The target was a dinitrogenase iron-molybdenum cofactor biosynthesis domain-containing protein from bacteria.

Target sequence: MKVAIPIFGPRVSPRFDYAPGLLLFKLEDGKVVESEKFSLQAWDRLQRMQKLHDLGVQTLICGGIDGHSARILSDSGIRVIAWVAGEAEEAMRCFLRGKLRPGVELCPRCRRGQRRGRRFPWE

Starting nanobody, numbered sequentially along the chain: QVQLQESGGGLVQPGGSLRLSCAASGSSISTAVVGWYRQAPGKQREPVAISTSDGVTEYAEPVKGRFTISRDNAQNKVYLQMNSLKPEDTAVYYCWLLDYRRRSESWGQGTQVTVSS

In silico complex, binder last:
Amino acid sequence: MKVAIPIFGPRVSPRFDYAPGLLLFKLEDGKVVESEKFSLQAWDRLQRMQKLHDLGVQTLICGGIDGHSARILSDSGIRVIAWVAGEAEEAMRCFLRGKLRPGVELCPRCRRGQRRGRRFPWE
Amino acid sequence: QVQLQESGGGLVQPGGSLRLSCAASGSSISTAVVGWYRQAPGKQREPVAISTSDGVTEYAEPVKGRFTISRDNAQNKVYLQMNSLKPEDTAVYYCWLLDYRRRSESWGQGTQVTVSS
């Protein structure tokens, strides 16, 4: 399964449309087995959505997204978990536990259990 | 609905400083993510800085070390201190607020910053 997160620094990008970067995670048996980072700065909104399809993304975890873009992605078979606030690493952790839902601001206290030196493979 | 009004833009020489202010009305910023975006002519709007409700800040790479976002929850204001300004910083700067609970965002009208000798 492939999960994508548009990012701004270490955080889920507050806006899908203006995200400068994208994290792509490949999952097997509920674990991240690969990750890759892409720049989105060269692409407009339609090109970004085309890239998600070309990468085989099955789930998008993002911040704010307009209704039109969300409908296009959903109609194309991409599960959209939108309006997520927090660090991308924490969002992926919540997703893997089945706890991630739209409109959630990820708890900073929950990040305290994260080991400082431990990172996703892409860092 | 939240309304945002920027001020403090203007013309400044390279190496100079400006402080942008954003007054919010219609709702408290204390539980919101606030930030600054900018748009130069012919370019897409891009993120500059954000401040979360729990005190985390993040900056776009070109402005790290030069710009500082801050908020005053009691006065319902957001600030952007811009130091060591470069011609590349010339843009319209927009105050922005994200309310995750209401799944909504608000934009200011923008304030022009021009860095020119």

All structures and effects described here came from comparing computed predictions, and none was measured.

The first variant was Thr31Asp/Ser104Asn. In the binder, Thr31 of CDR1 grazed target Glu105, and Ser104 of CDR3 grazed target Trp83. The variant ranked about the same as the starting design and was not kept. Asp31 made no lasting contact and Asn104 stayed at the edge of Trp83, suggesting that both positions were peripheral.

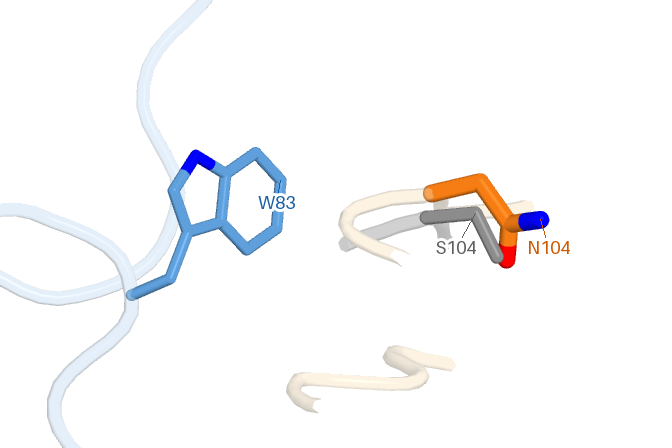
Ser104Asn beside target Trp83, with the old side chain in gray, the new one in orange and the target in blue. The close-ups each come from a single predicted structure, whose polar contacts are dashed; the description keeps to bonds found in a majority of the models.

Thr52Glu/Ser53Arg changed CDR2, where Thr52 lightly touched target Arg11 and Glu105, and Ser53 hydrogen-bonded to that glutamate. The pair ranked better and became the best design so far. Glu52 packed against target Arg11 and formed a salt bridge with it, while Arg53 formed another with target Glu105. Matching each target charge with its opposite probably helped, though neither substitution was tested alone.

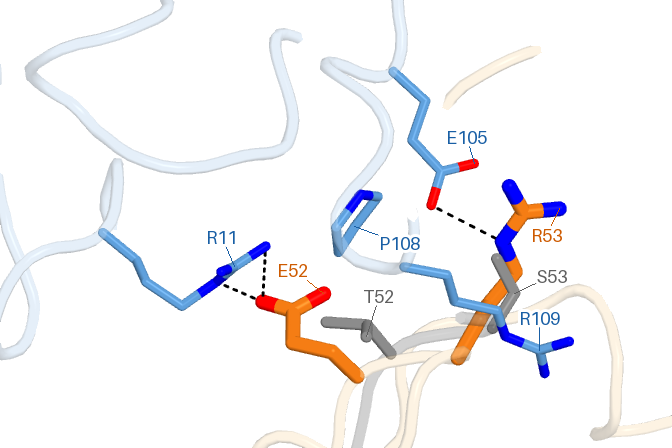
Thr52Glu/Ser53Arg with target Arg11, Glu105, Pro108 and Arg109.

Leu98Arg replaced a CDR3 leucine that rested on target Pro14 and Trp83. Predicted affinity was lower, so leucine stayed. The arginine kept both contacts and added a hydrogen bond to the Pro14 backbone, but this may not have repaid the cost of fitting a long, charged side chain against a nonpolar patch.

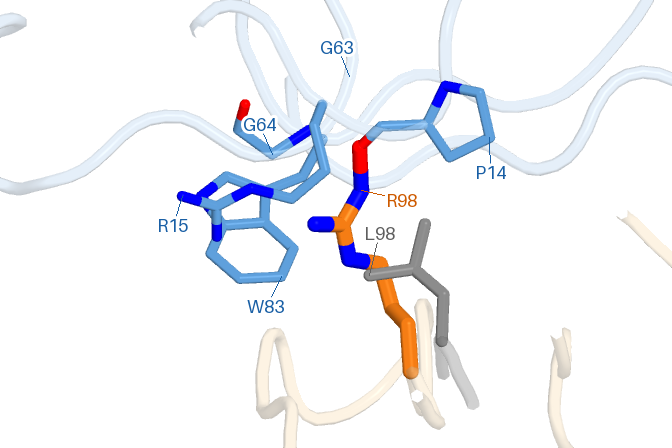
Leu98Arg with target Pro14, Arg15 and Trp83.

Tyr100Ser/Arg103Asp altered two CDR3 residues, which lay against target Ala85 and Trp83 respectively. It ranked far worse and was dropped. The binder could no longer be placed reliably on the target, so there were no new contacts to read. Both replacements were much shorter, making lost packing a plausible cause, although the charge reversal could also have mattered.

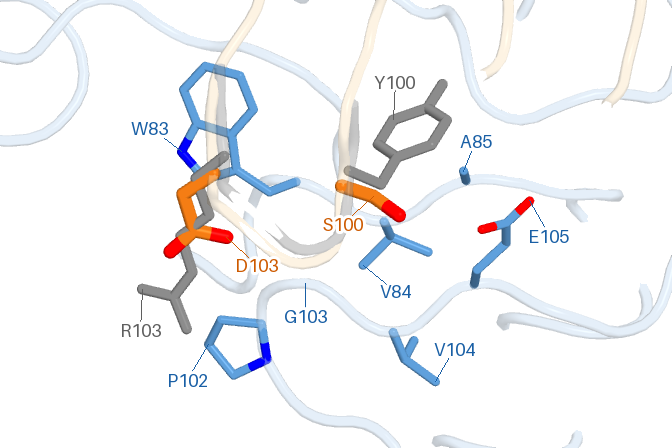
Tyr100Ser/Arg103Asp with target Trp83, Val84, Ala85 and Pro102.

In Ala32Tyr/Glu52Thr, the CDR1 alanine had no stable target contact, whereas Glu52 held the salt bridge to target Arg11. The combination was predicted to be very harmful and was discarded. Its binding geometry was uncertain. Threonine could not supply the salt bridge, but that loss could not be separated from the effect of a bulky tyrosine.

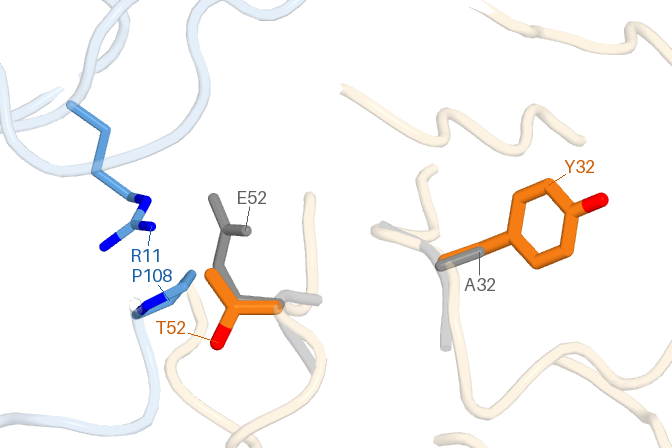
Ala32Tyr/Glu52Thr laid onto the earlier design's pose, with target Arg11 and Pro108.

Glu52Ser/Arg53Ser put serines in place of the residues paired with target Arg11 and Glu105. This ranked worse than the best design so far, and the charged pair was retained. Ser52 only brushed the target, while Ser53 hydrogen-bonded to target Glu105. Neutral hydrogen bonding apparently did not make up for the salt bridges.

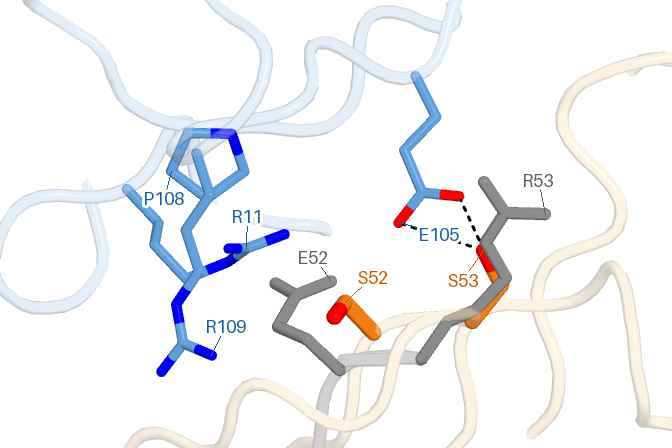
Glu52Ser/Arg53Ser near target Arg11 and Glu105.

Glu58Asp/Glu105Arg changed two binder glutamates. Glu58 in CDR2 lay against target Phe8 and Pro10, and the binder's own Glu105, in CDR3, formed a salt bridge with target Arg15. Predicted affinity was much lower, and the variant was set aside. No dependable pose emerged. An arginine facing Arg15 would be expected to repel it, though shortening residue 58 may have contributed.

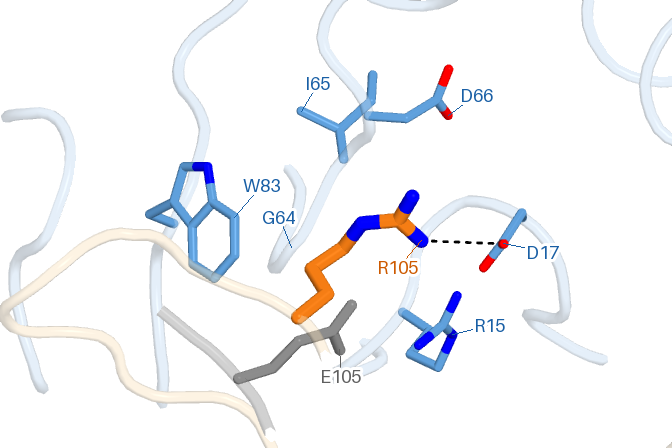
Binder Glu105Arg with target Arg15, Asp17, Asp66 and Trp83.

Ser30Gly removed a CDR1 side chain with no persistent target contact. It was predicted to be harmless but brought no gain and was not adopted. Glycine made no steady contact either. Binder Val33 and Val56 picked up contacts with target Pro14 and Arg11 respectively, without evident benefit.

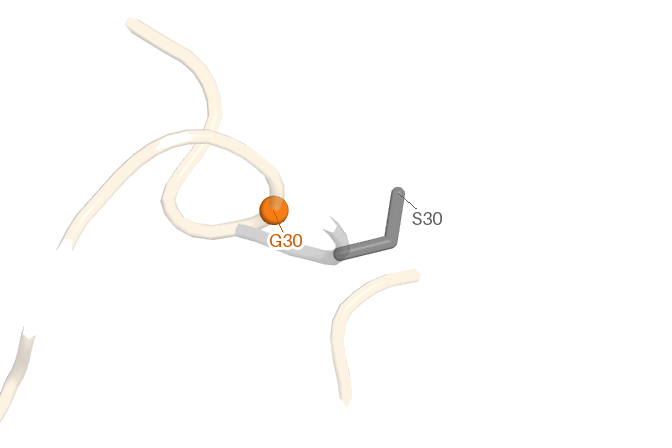
Ser30Gly, with no target residue near enough to be drawn.

Asp99Asn/Tyr100Phe returned to CDR3, where Asp99 had no regular partner and Tyr100 leaned on target Ala85. Predicted affinity was higher, and both substitutions were carried forward. Phe100 now lay across target Trp83, Val84 and Ala85, and Asn99 just reached Trp83. Losing the hydroxyl may have let the ring settle onto this hydrophobic stretch, but removing the neighboring charge could also have helped.

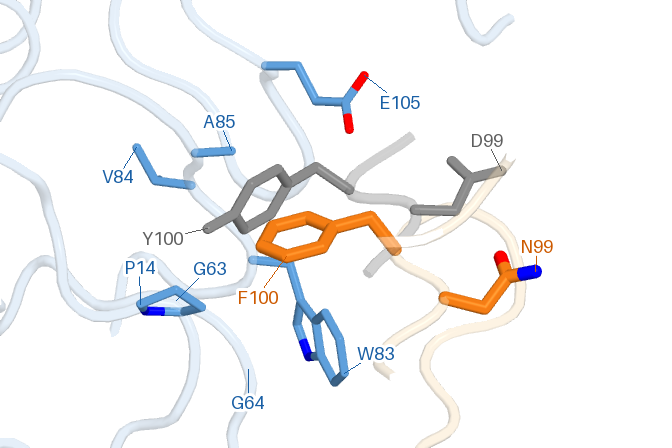
Asp99Asn/Tyr100Phe with target Pro14, Trp83, Val84 and Ala85.

Arg103Tyr exchanged the CDR3 arginine lying on target Trp83 for an aromatic residue. It ranked far worse, so arginine remained. Tyr103 touched both Trp83 and target Pro102, while binder Pro47 lost target Tyr18 and binder Val56 lost target Arg11. The local contacts did not explain so large a drop. One possibility was a lost cation-π interaction, the attraction between a positive group and an aromatic face.

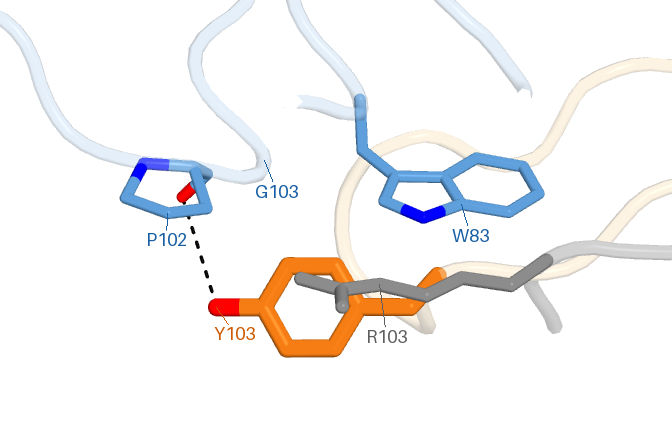
Arg103Tyr with target Trp83, Pro102 and Gly103.

Leu98Gly stripped away the CDR3 side chain that contacted target Pro14 and Trp83. The variant ranked far better and became the best design so far. Gly98 had no stable contact itself, but binder Phe100 now reached Pro14. Binder Arg53 also gained packing against target Glu105, and binder Glu58 traded target Arg11 for Gly9. Glycine probably gave the loop room or backbone freedom to seat Phe100 more fully, which would also fit the poorer result with a large arginine here.

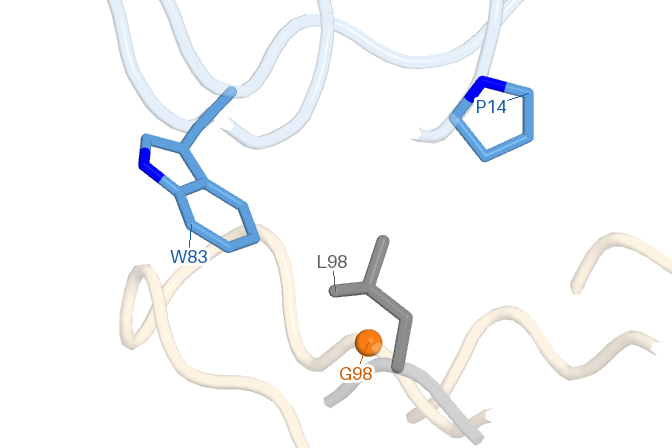
Leu98Gly beside target Pro14 and Trp83.

Thr31Tyr/Ser104Val revisited the binder residues that skimmed target Glu105 and Trp83. Predicted affinity was essentially unchanged, and neither substitution was kept. Tyr31 found no steady partner and Val104 only skimmed Trp83. As with the earlier polar replacements, these side chains seemed too marginal to matter.

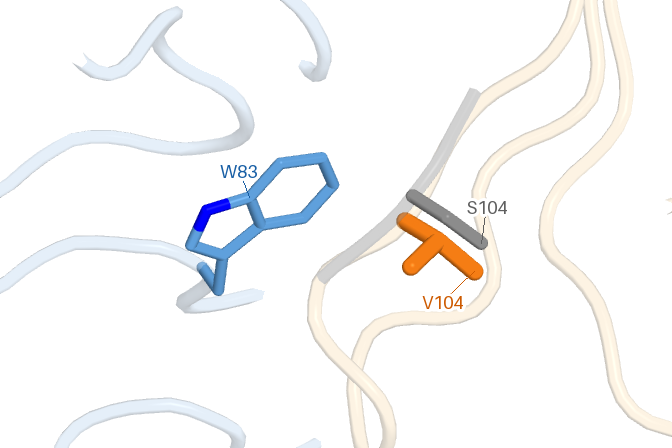
Ser104Val next to target Trp83.

Asp54Asn/Glu58Lys replaced two acidic CDR2 residues. Asp54 had slight contact with target Arg11 and Pro108, and Glu58 ran along target Phe8, Gly9 and Pro10. The pair was predicted to be strongly harmful and was rejected. Asn54 remained marginal, while Lys58 lay against Phe8, Pro10 and Arg11. Removing two negative charges and adding a positive one near Arg11 probably made the electrostatics unfavorable.

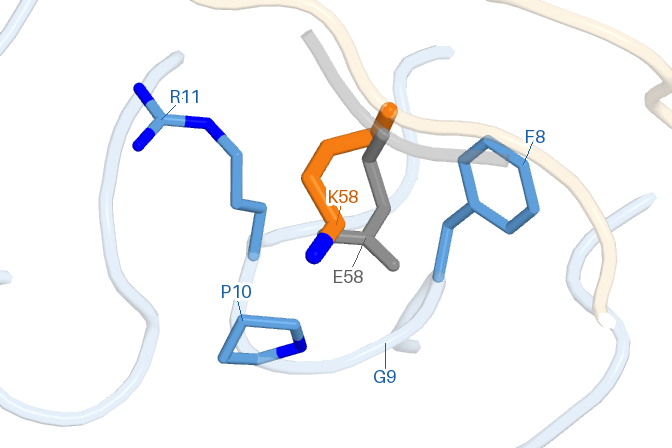
Glu58Lys with target Phe8, Gly9, Pro10 and Arg11.

Val56Phe/Ser104Lys enlarged a CDR2 valine resting on target Arg11 and the serine at the fringe of target Trp83. It ranked level with the best design so far, which stayed in place. Each new residue touched the same partner as the old one, and binder Glu52 lost its packing against Arg11. The extra bulk appeared to be accommodated without adding anything useful.

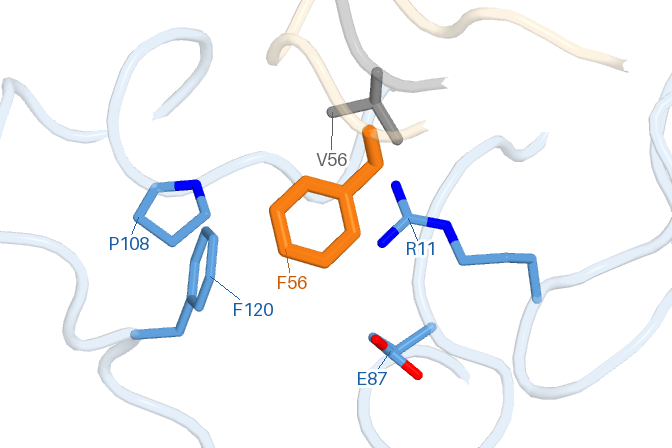
Val56Phe with target Arg11, Glu87, Pro108 and Phe120.

Glu52Gln/Trp96Ile altered the salt-bridge partner of target Arg11 and a CDR3 tryptophan that covered target Pro14 and Arg15. Predicted affinity was far lower, and the variant was dropped. Gln52 still touched Arg11 but could not form the salt bridge, and Ile96 kept only Arg15. Either the missing charge or the lost cover on Pro14 could have been responsible, or both.

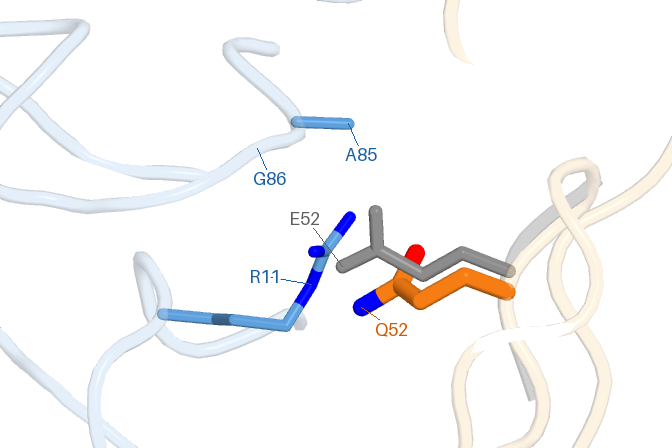
Glu52Gln with target Arg11, Ala85 and Gly86.

Ala32Tyr/Asp54Ile changed the CDR1 alanine, still without a stable partner, and the CDR2 aspartate on the margins of target Arg11 and Pro108. It was predicted to be helpful and became the best design so far. Ile54 packed against target Cys107, while Tyr32 made no lasting contact. Target Arg11 regained packing from binder Glu58 and lost it from Glu52, whose salt bridge survived. The hydrophobic contact at Cys107 was a likely source of the gain, though an indirect effect of Tyr32 remained possible. Tolerance of tyrosine here also suggested that losing Glu52 had mattered in Ala32Tyr/Glu52Thr.

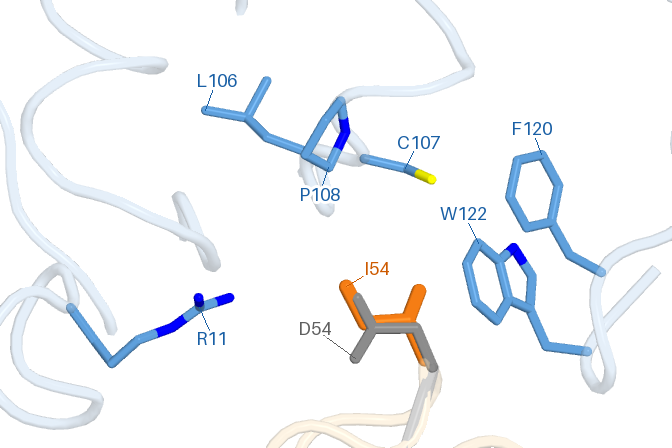
Asp54Ile with target Arg11, Cys107, Pro108 and Phe120.

Ser30Asn/Glu58Met replaced a serine with no steady contact and the glutamate spanning target Phe8 through Arg11. The ranking hardly moved, and the variant was not retained. Asn30 found no partner, Met58 kept Phe8 and Arg11, and binder Glu52 packed against Arg11 again. Position 58 therefore did not seem to need a negative charge, since a long neutral side chain served about as well.

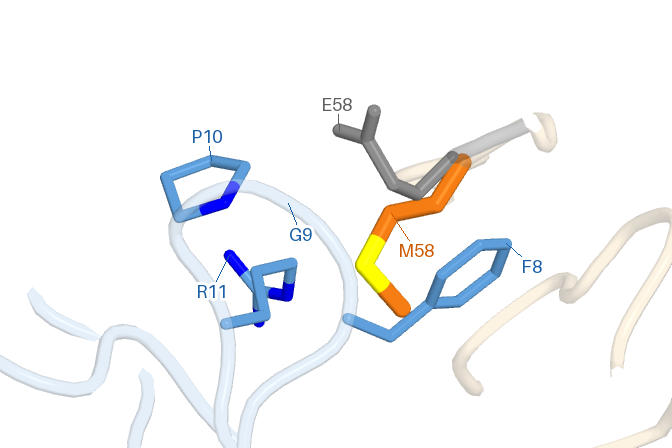
Glu58Met alongside target Phe8, Gly9, Pro10 and Arg11.

Arg101Ala shortened a CDR3 arginine that only brushed target Gly103. It was predicted to be harmless, with no advantage, and was not taken up. Alanine made the same faint contact, implying that the long charged side chain contributed little.

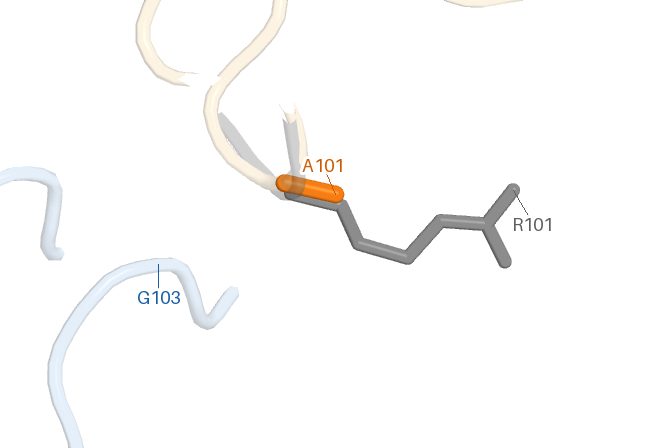
Arg101Ala near target Gly103.

The best design overall carried Ala32Tyr/Thr52Glu/Ser53Arg/Asp54Ile/Leu98Gly/Asp99Asn/Tyr100Phe. It ranked far better than the starting nanobody, and its interface was modelled with confidence.

Final sequence: QVQLQESGGGLVQPGGSLRLSCAASGSSISTYVVGWYRQAPGKQREPVAISERIGVTEYAEPVKGRFTISRDNAQNKVYLQMNSLKPEDTAVYYCWLGNFRRRSESWGQGTQVTVSS

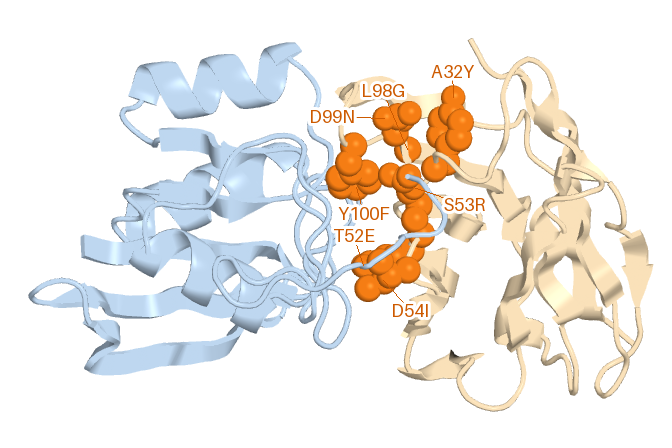
The whole final complex, with the target in pale blue, the binder in pale orange and side chains that differ from the start as orange spheres.

Against this target, the predictions favored a CDR3 that covered the patch formed by target Pro14 and Trp83 to Ala85. The binder did this with large hydrophobic rings at Trp96 and Phe100, a glycine at 98 that apparently made room, and Arg103 lying on Trp83. They also favored complementary charges, with binder Glu52, Arg53 and Glu105 facing target Arg11, Glu105 and Arg15 respectively. A hydrophobic residue at binder position 54 suited target Cys107, and a long acidic or neutral one at 58 suited the loop at target Phe8. Of these preferences, only those at 98 and 103 rested on single substitutions.

The binder's framework was never varied but also contributed contacts: Tyr37, Arg45, Pro47 and Trp107 surrounded target Tyr18, and Pro47 and Ala60 joined Ile50 of CDR2 on target Phe8. Binder positions 30, 31, 56, 101 and 104 tolerated the changes tried. The predictions argued against arginine at 98, tyrosine at 103, and combinations that broke the salt bridges, put positive charge at 58 or 105, or shortened the side chains at 96, 100 and 103.